# Shaping a nanobody interface for a BrnT family toxin

The target is a bacterial BrnT family toxin.

Target sequence: MKIEFDSNKSEKNSQERGLPFDNVKAFDWQTAVIIPDVRFDYPEPRLTATGFIDERLYVICFTLIAQGISVISFRKANKREVKKYEQQKSFSR

Starting nanobody, numbered sequentially rather than by an antibody scheme: QLQLVESGGGLVQAGGSMRLSCAASRNVSSYLVGWHRQAPGKQRELVAKIFEDLSVYADSVKGRFTISRDNTKNTVYLQMNSLKVEDTAVYYCAATPLGSDRDYWGQGTQVTVSS

Computed backbone of the complex, before any changes:
Amino acid sequence: MKIEFDSNKSEKNSQERGLPFDNVKAFDWQTAVIIPDVRFDYPEPRLTATGFIDERLYVICFTLIAQGISVISFRKANKREVKKYEQQKSFSR
Amino acid sequence: QLQLVESGGGLVQAGGSMRLSCAASRNVSSYLVGWHRQAPGKQRELVAKIFEDLSVYADSVKGRFTISRDNTKNTVYLQMNSLKVEDTAVYYCAATPLGSDRDYWGQGTQVTVSS
């Protein structure tokens, strides 16, 4: 799966949030919760993934492309999103 | 191992319709699943891709082709309407697990559109 992104958006995100989009390479897609992003009437379809990098939850907004995905935004999950993730996952032990 | 088997190809008149099926040997709800095609003398190109309820299409097929899935049957469909001679190609089903660089491909099914 190829991960593409706008280099200007990644640089801005690195400066403003300390989160260059290259860090998405470490995202755990296997345990992520992925839902359609329907907050706005976007010109292209978008998905929102909530999942771990190391021990912290992050949110990735992305679209589909021929080779894989294109990252639109990348940020830490807020408290509501952490709670929702935990409710949707199994609590074995 | 994921196995993909395409079916539904054949000969159809221009302006006609055809539905392709891609049967997967196991659940593919966590895969990026898509249709690609290769016309004679051309490179293989994406036709459509689906994940969850979202799909993307090549510009040449937008409004004419619809990708869909039935997770209870582990099957992904390509409904092709308003077919053109230039849609003639071998159509391949492909699936990629999220976070993976490994692709799984079917054997392909021939679609021939006659004028």
């Amino acid at each position: 799966m190829k991960i593409e992104f706008d280099s200007n958006k990644s640089e801005k995100n690195s400066q403003e949030r300390g989160l260059p989009f290259d860090n998405v390479k470490a995202f755990d897609w296997q345990t992520a919760v992925i839902i359609p992003d329907v907050r706005f009437d976007y010109p292209e379809p978008r998905l929102t993934a909530t999942g771990f990098i190391d021990e912290r939850l992050y949110v990735i907004c992305f679209t589909l492309i021929a080779q894989g995905i294109s990252v639109i935004s990348f940020r830490k999950a807020n408290k509501r999103e952490v709670k929702k993730y935990e409710q949707q996952k199994s609590f074995s032990r | 191992q994921l196995q993909l088997v395409e079916s539904g190809g054949g000969l159809v008149q221009a302006g006609g319709s055809m539905r392709l099926s891609c049967a997967a040997s196991r659940n593919v709800s966590s895969y990026l699943v898509g249709w690609h095609r290769q016309a004679p003398g051309k490179q293989r190109e994406l036709v459509a891709k689906i994940f969850e309820d979202l799909s993307v299409y090549a510009d040449s097929v937008k409004g004419r082709f619809t990708i869909s899935r039935d997770n209870t049957k582990n099957t992904v469909y390509l409904q092709m309407n308003s077919l053109k001679v230039e849609d003639t190609a071998v159509y391949y089903c492909a699936a990629t697990p999220l976070g993976s660089d490994r692709d799984y491909w079917g054997q392909g099914t021939q679609v021939t559109v006659s004028s």

None of these binders has been made or tested, so every structure and binding effect here is a prediction.

## The target's N-terminus and nonpolar surfaces

Problem: With the starting nanobody as the baseline, what does S to G at position 100, in CDR3, do?

Solution: The mutation is predicted to weaken binding. Binder S100 makes a backbone-to-backbone hydrogen bond with target M1, and the mutant cannot be placed reliably. Glycine has the same backbone groups, so the cost may come from extra loop flexibility.

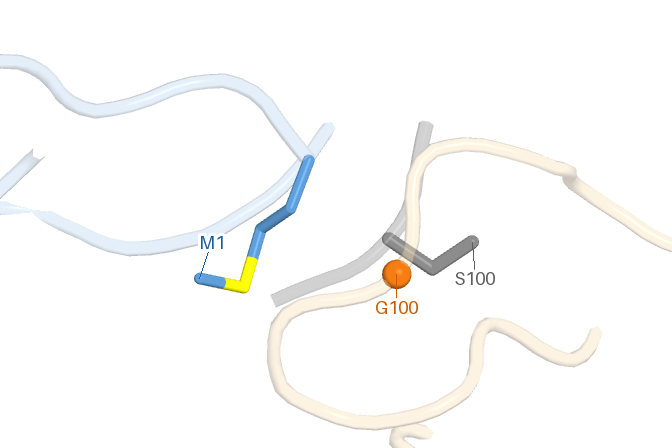
S to G at position 100 is shown beside target M1, with the old side chain in gray, the new in orange and the target in blue. These views use one predicted model apiece and draw its polar contacts as dashes; a bond that most other predictions lack is treated as absent in the text.

Problem: What follows from L to Y at position 32, in CDR1, together with S to E at position 100?

Solution: The result is a large predicted loss. Both original residues meet target M1, L32 by packing and S100 through its backbone, while the mutant's binding geometry is uncertain. Either the bulky ring or the new charge could be responsible.

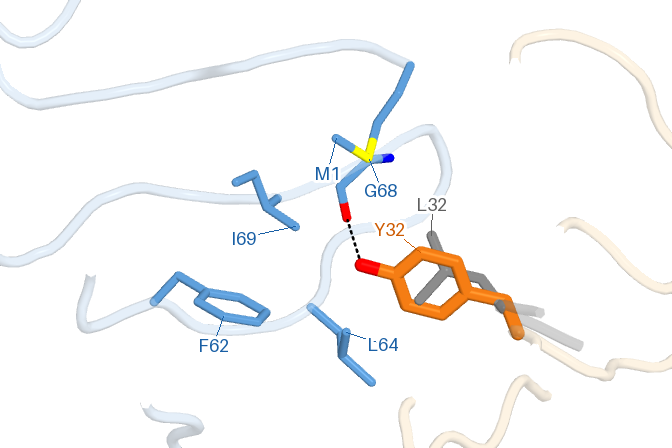
L to Y at position 32 is shown with target M1, F62, L64, G68 and I69.

Problem: How does L to F at position 54, in CDR2, fare?

Solution: Computed binding goes down sharply. Binder L54 rests against target P36, P45 and L47, and the mutant yields no dependable complex. Both side chains are nonpolar, which suggests that the ring's size or shape is the difficulty.

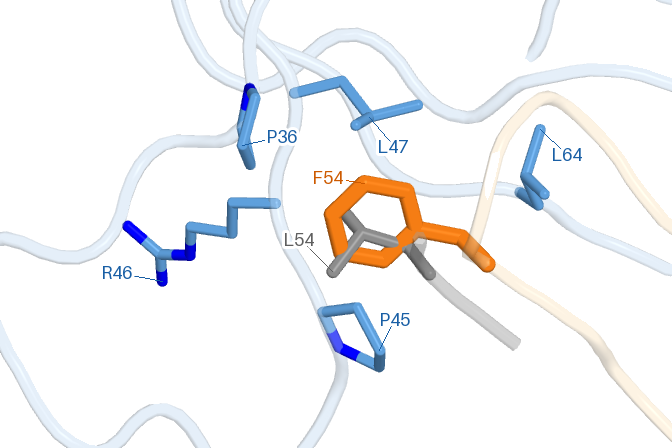
L to F at position 54 appears among target P36, P45, R46, L47 and L64.

Problem: What is the effect of G to L at position 99, in CDR3?

Solution: It is computed to be strongly unfavorable. Binder G99 only grazes target M1 and W29, and where leucine would sit is unresolved. The loop may lack room for a side chain, or need a backbone bend that glycine adopts most easily.

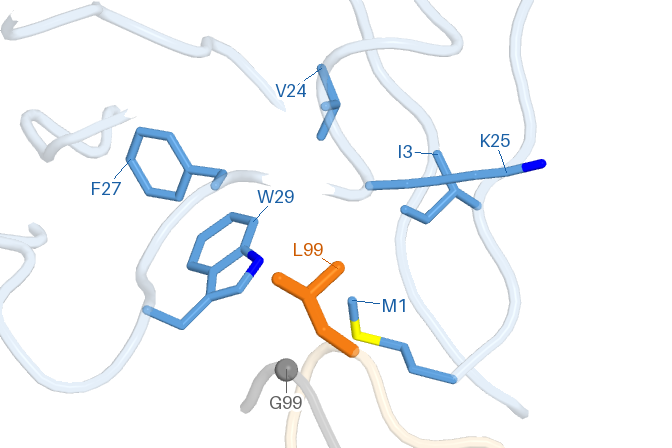
G to L at position 99 is shown near target M1, I3, F27 and W29.

Problem: What about L to D at position 98, its neighbor?

Solution: This mutation is predicted to diminish binding greatly, leaving the starting nanobody as the baseline. Binder L98 lies against target W29, a natural match of aliphatic and aromatic surfaces. The mutant has no trustworthy model, but aspartate probably sacrifices that packing and is costly to strip of water.

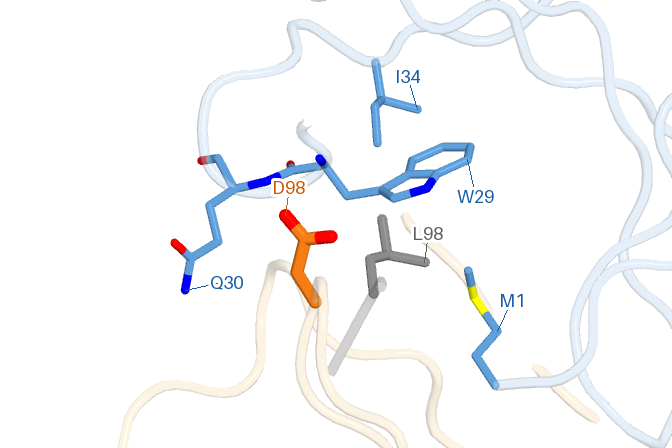
L to D at position 98 is overlaid on the earlier design's pose, with target M1, W29, Q30 and I34.

## CDR2 and the target's strands

Problem: What happens with F to L at position 51, in CDR2?

Solution: A large predicted gain makes this mutant the baseline. Binder F51 contacts target I34, L47 and L64, whereas L51 keeps both leucines and trades I34 for F62. The backbone of binder L98 also gains a hydrogen bond to target Q30. The smaller, more flexible side chain may let the whole nanobody settle better against the target.

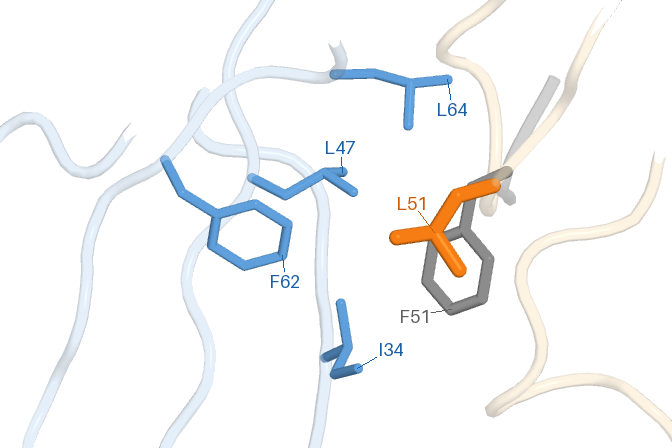
F to L at position 51 is shown with target I34, L47, F62 and L64.

Problem: With L51 in place, how does E to R at position 52 combine with L to F at position 54?

Solution: The pair is predicted to weaken binding severely. In the baseline, binder E52 leans on target L47, and binder L54 nestles among target P45, R46, L47, T63 and L64. The mutant's contacts cannot be assigned with confidence. Its earlier result makes F54 a likely contributor, while the role of R52 is unknown.

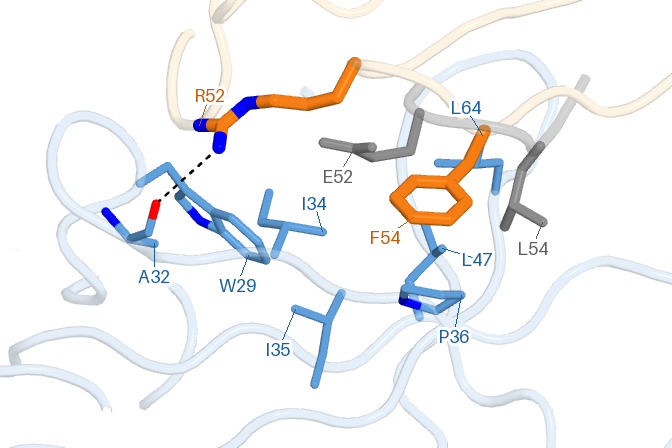
L to F at position 54 and E to R at position 52 appear with target residues including I34, P36, L47 and L64.

Problem: What comes of L to I at position 32 plus L to Y at position 54?

Solution: Computed binding goes down steeply. Binder I32 keeps target M1 and adds L64, and binder K49 gains packing with target A66 and a hydrogen bond to the target's I65 backbone. Binder Y54, however, retains target P45, T63 and L64 while losing R46 and L47. A poorly seated ring may outweigh the added contacts, although neither mutation is isolated.

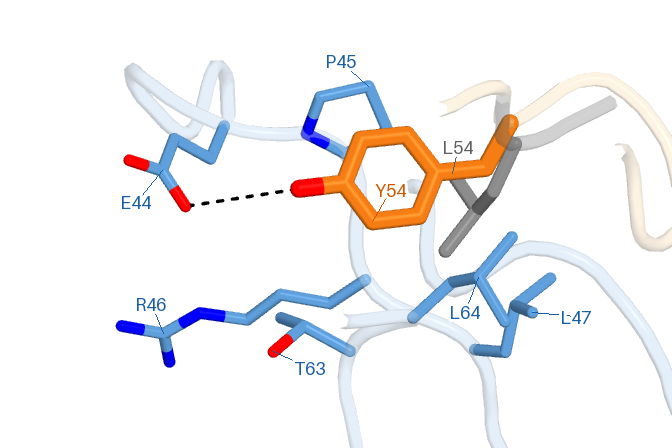
L to Y at position 54 is shown with target P45, R46, L47, T63 and L64.

Problem: How does a mutant with E to L at position 52 and L to W at position 54 compare?

Solution: It is computed to be highly unfavorable. Both original residues touch target L47, and no convincing arrangement emerges for their replacements. The result fits a size limit at position 54, though losing the glutamate could also matter.

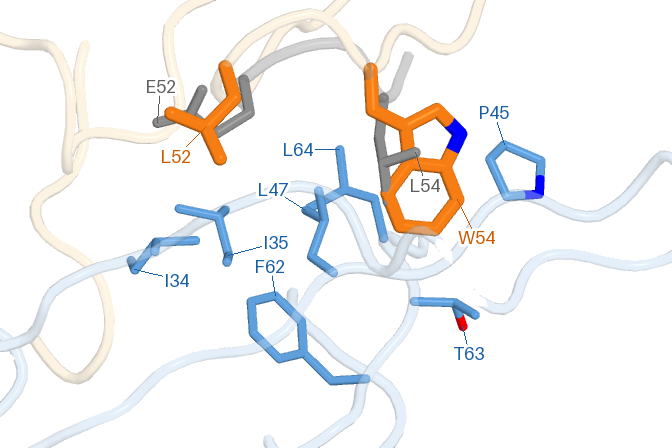
L to W at position 54 and E to L at position 52 appear near target I34, P45, L47, F62 and L64.

Problem: What does D to T at position 53, also in CDR2, do?

Solution: It is predicted to boost binding and joins L51 in the baseline. Binder D53 merely brushes target P36 and L47, whereas T53 packs against P36. An uncharged side chain with a methyl group plausibly suits the proline ring better than a carboxylate does.

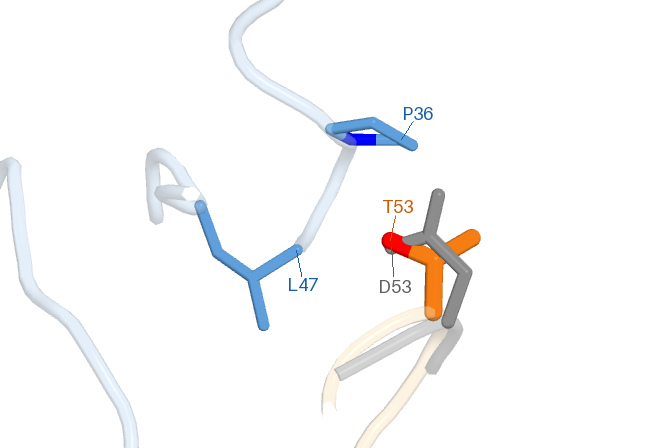
D to T at position 53 is shown beside target P36 and L47.

## The helix at target W29 and Q30, and the nearby strands

Problem: What results from L to G at position 32 with L to F at position 98?

Solution: The predicted loss is large. Both baseline leucines contact target M1, and binder L98 also meets target W29 and hydrogen-bonds through its backbone to target Q30. The mutant's placement is unreliable, but glycine may leave a gap, and phenylalanine may crowd the helix.

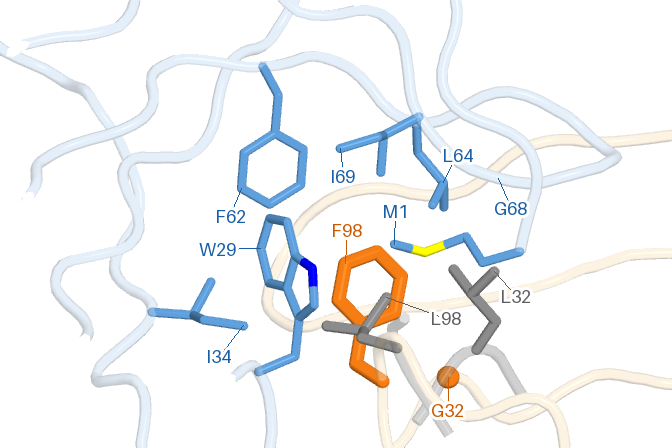
L to F at position 98 and L to G at position 32 appear with target residues including M1, W29, I34 and G68.

Problem: How do S to Y at position 30, in CDR1, and G to F at position 99 fare together?

Solution: They are predicted to diminish binding substantially. Binder Y30 exchanges serine's hydrogen bonds to target Q30 for packing against target I34, and binder F99 reaches target M1, I3, W29 and I69. Binder L32 and K49 gain contacts too. However, binder S100 and D101 lose their hydrogen bonds to target M1, and framework L46 leaves target A66. The extra packing apparently cannot repay the lost polar anchors.

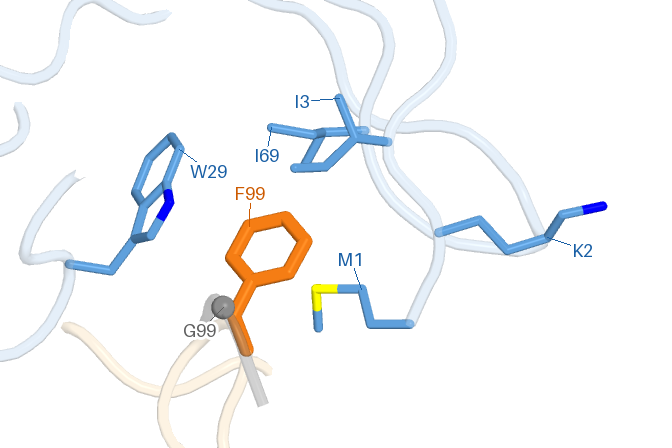
G to F at position 99 is shown among target M1, K2, I3, W29 and I69.

Problem: What is the outcome of L to F at position 54 alongside S to T at position 55?

Solution: Computed binding goes down markedly. Binder L54 sits against the target patch around L47 and L64, while binder S55 only skims L64. No reliable structure shows the new contacts, but threonine evidently does not offset the cost seen with F54 alone.

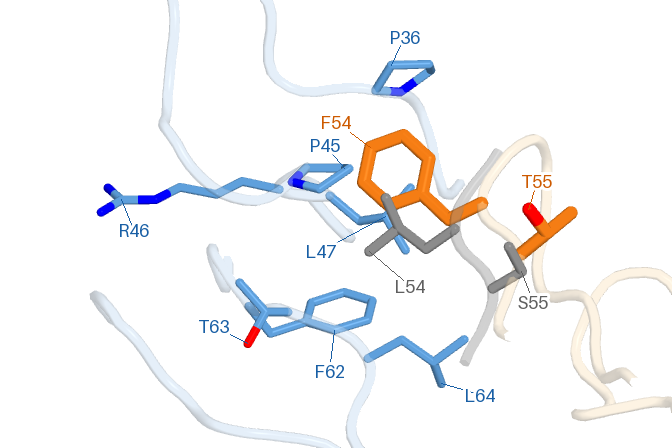
L to F at position 54 and S to T at position 55 appear near target P36, P45, L47, T63 and L64.

Problem: What follows from S to H at position 30 with L to V at position 54?

Solution: The pair is predicted to strengthen binding, and both mutations enter the baseline. Binder H30 keeps its backbone hydrogen bond to target Q30, replaces serine's side-chain bond with packing there, and bonds to the backbone of target A32. Binder V54 holds target P45, L47 and L64 but gives up R46 and T63. Histidine's ability both to pack and to hydrogen-bond may explain the gain, though the two effects are not separated.

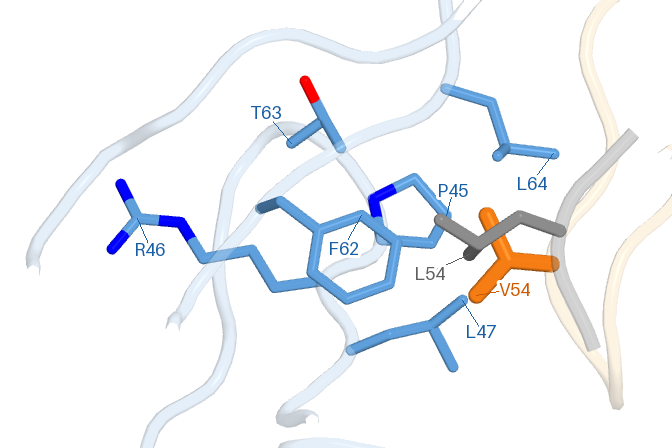
L to V at position 54 is shown with target P45, R46, L47, T63 and L64.

## Around target M1 and L64

Problem: What happens with S to T at position 55 and G to S at position 99?

Solution: This mutant is computed to be very unfavorable. Both positions remain marginal, with binder T55 shifting from target L64 to P45, and binder S99 skimming target W29 and Q30 instead of M1 and W29. Binder H30 loses its packing and backbone bond with target Q30, bonding to that residue's backbone instead, and target P36 meets binder V54 rather than T53. The loops may have shifted, but these contacts do not clearly explain so large a loss.

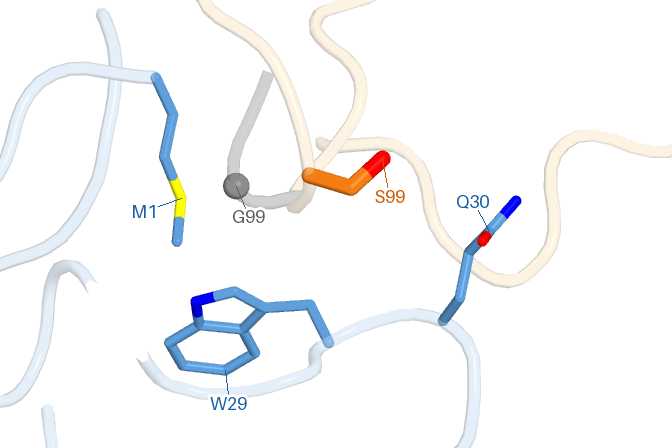
G to S at position 99 is shown near target M1, W29 and Q30.

Problem: What is the effect of D to F at position 101, in CDR3?

Solution: It brings a predicted loss. Binder D101 hydrogen-bonds to the backbone of target M1, which F101 hardly reaches, and binder T53 loses contact with target P36. The likely cost is that a phenyl ring cannot replace the carboxylate's hydrogen bond.

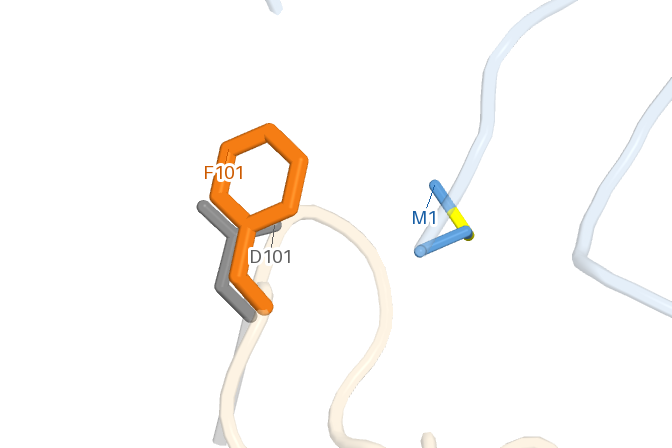
D to F at position 101 is shown beside target M1.

Problem: How does L to I at position 32 combine with V to L at position 54?

Solution: Computed binding goes up, and both mutations are kept. Binder I32 retains target M1 and G68 and adds L64, while binder L54 recovers target R46 and T63. Binder H30 now also touches target I34, and binder K49 packs against target L64 and A66. Closer aliphatic packing is a plausible reason, but neither mutation can take sole credit.

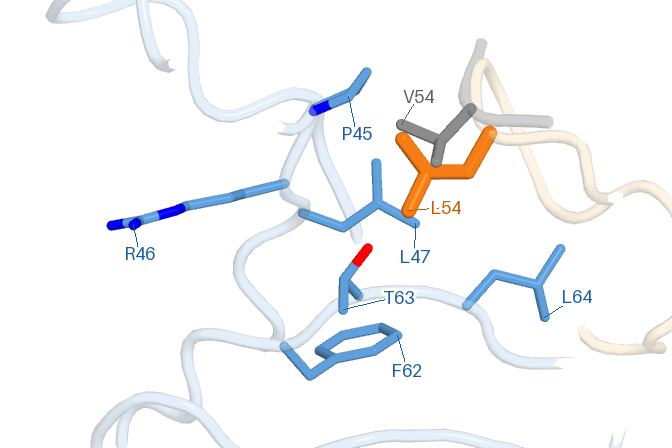
V to L at position 54 is shown with target P45, R46, L47, T63 and L64.

## The whole interface

This last mutant is the best overall, with a large predicted gain over the start. It carries S to H at position 30, L to I at position 32, F to L at position 51 and D to T at position 53.

Final sequence: QLQLVESGGGLVQAGGSMRLSCAASRNVSHYIVGWHRQAPGKQRELVAKILETLSVYADSVKGRFTISRDNTKNTVYLQMNSLKVEDTAVYYCAATPLGSDRDYWGQGTQVTVSS

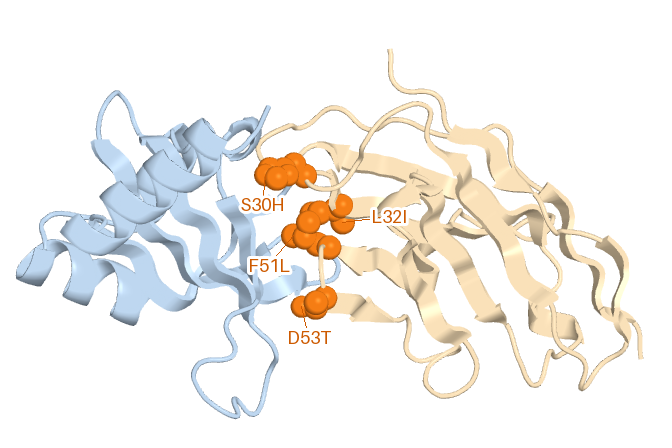
The final complex shows the target in pale blue, the binder in pale orange and the side chains that differ from the start as orange spheres.

The predictions favor medium-sized aliphatic side chains against this target. Binder L51, L54 and V56 cover the strand surface around target L47 and L64, binder I32 bridges target M1 and L64, and binder L98 meets target M1 and W29. At the edges, binder L46 and K49 contact target A66, and threonine is preferred to aspartate at position 53.

They also favor hydrogen bonds around that core, from binder H30 to target Q30 and A32, from binder K49 to target A66, and from the binder's S100 backbone and D101 side chain to target M1.

The predictions argue against aromatic rings at binder positions 51, 54 and 101, aspartate at 98, glycine at 100 and replacing the glycine at 99. Overall, they favor a close aliphatic fit that preserves the surrounding hydrogen bonds over added bulk.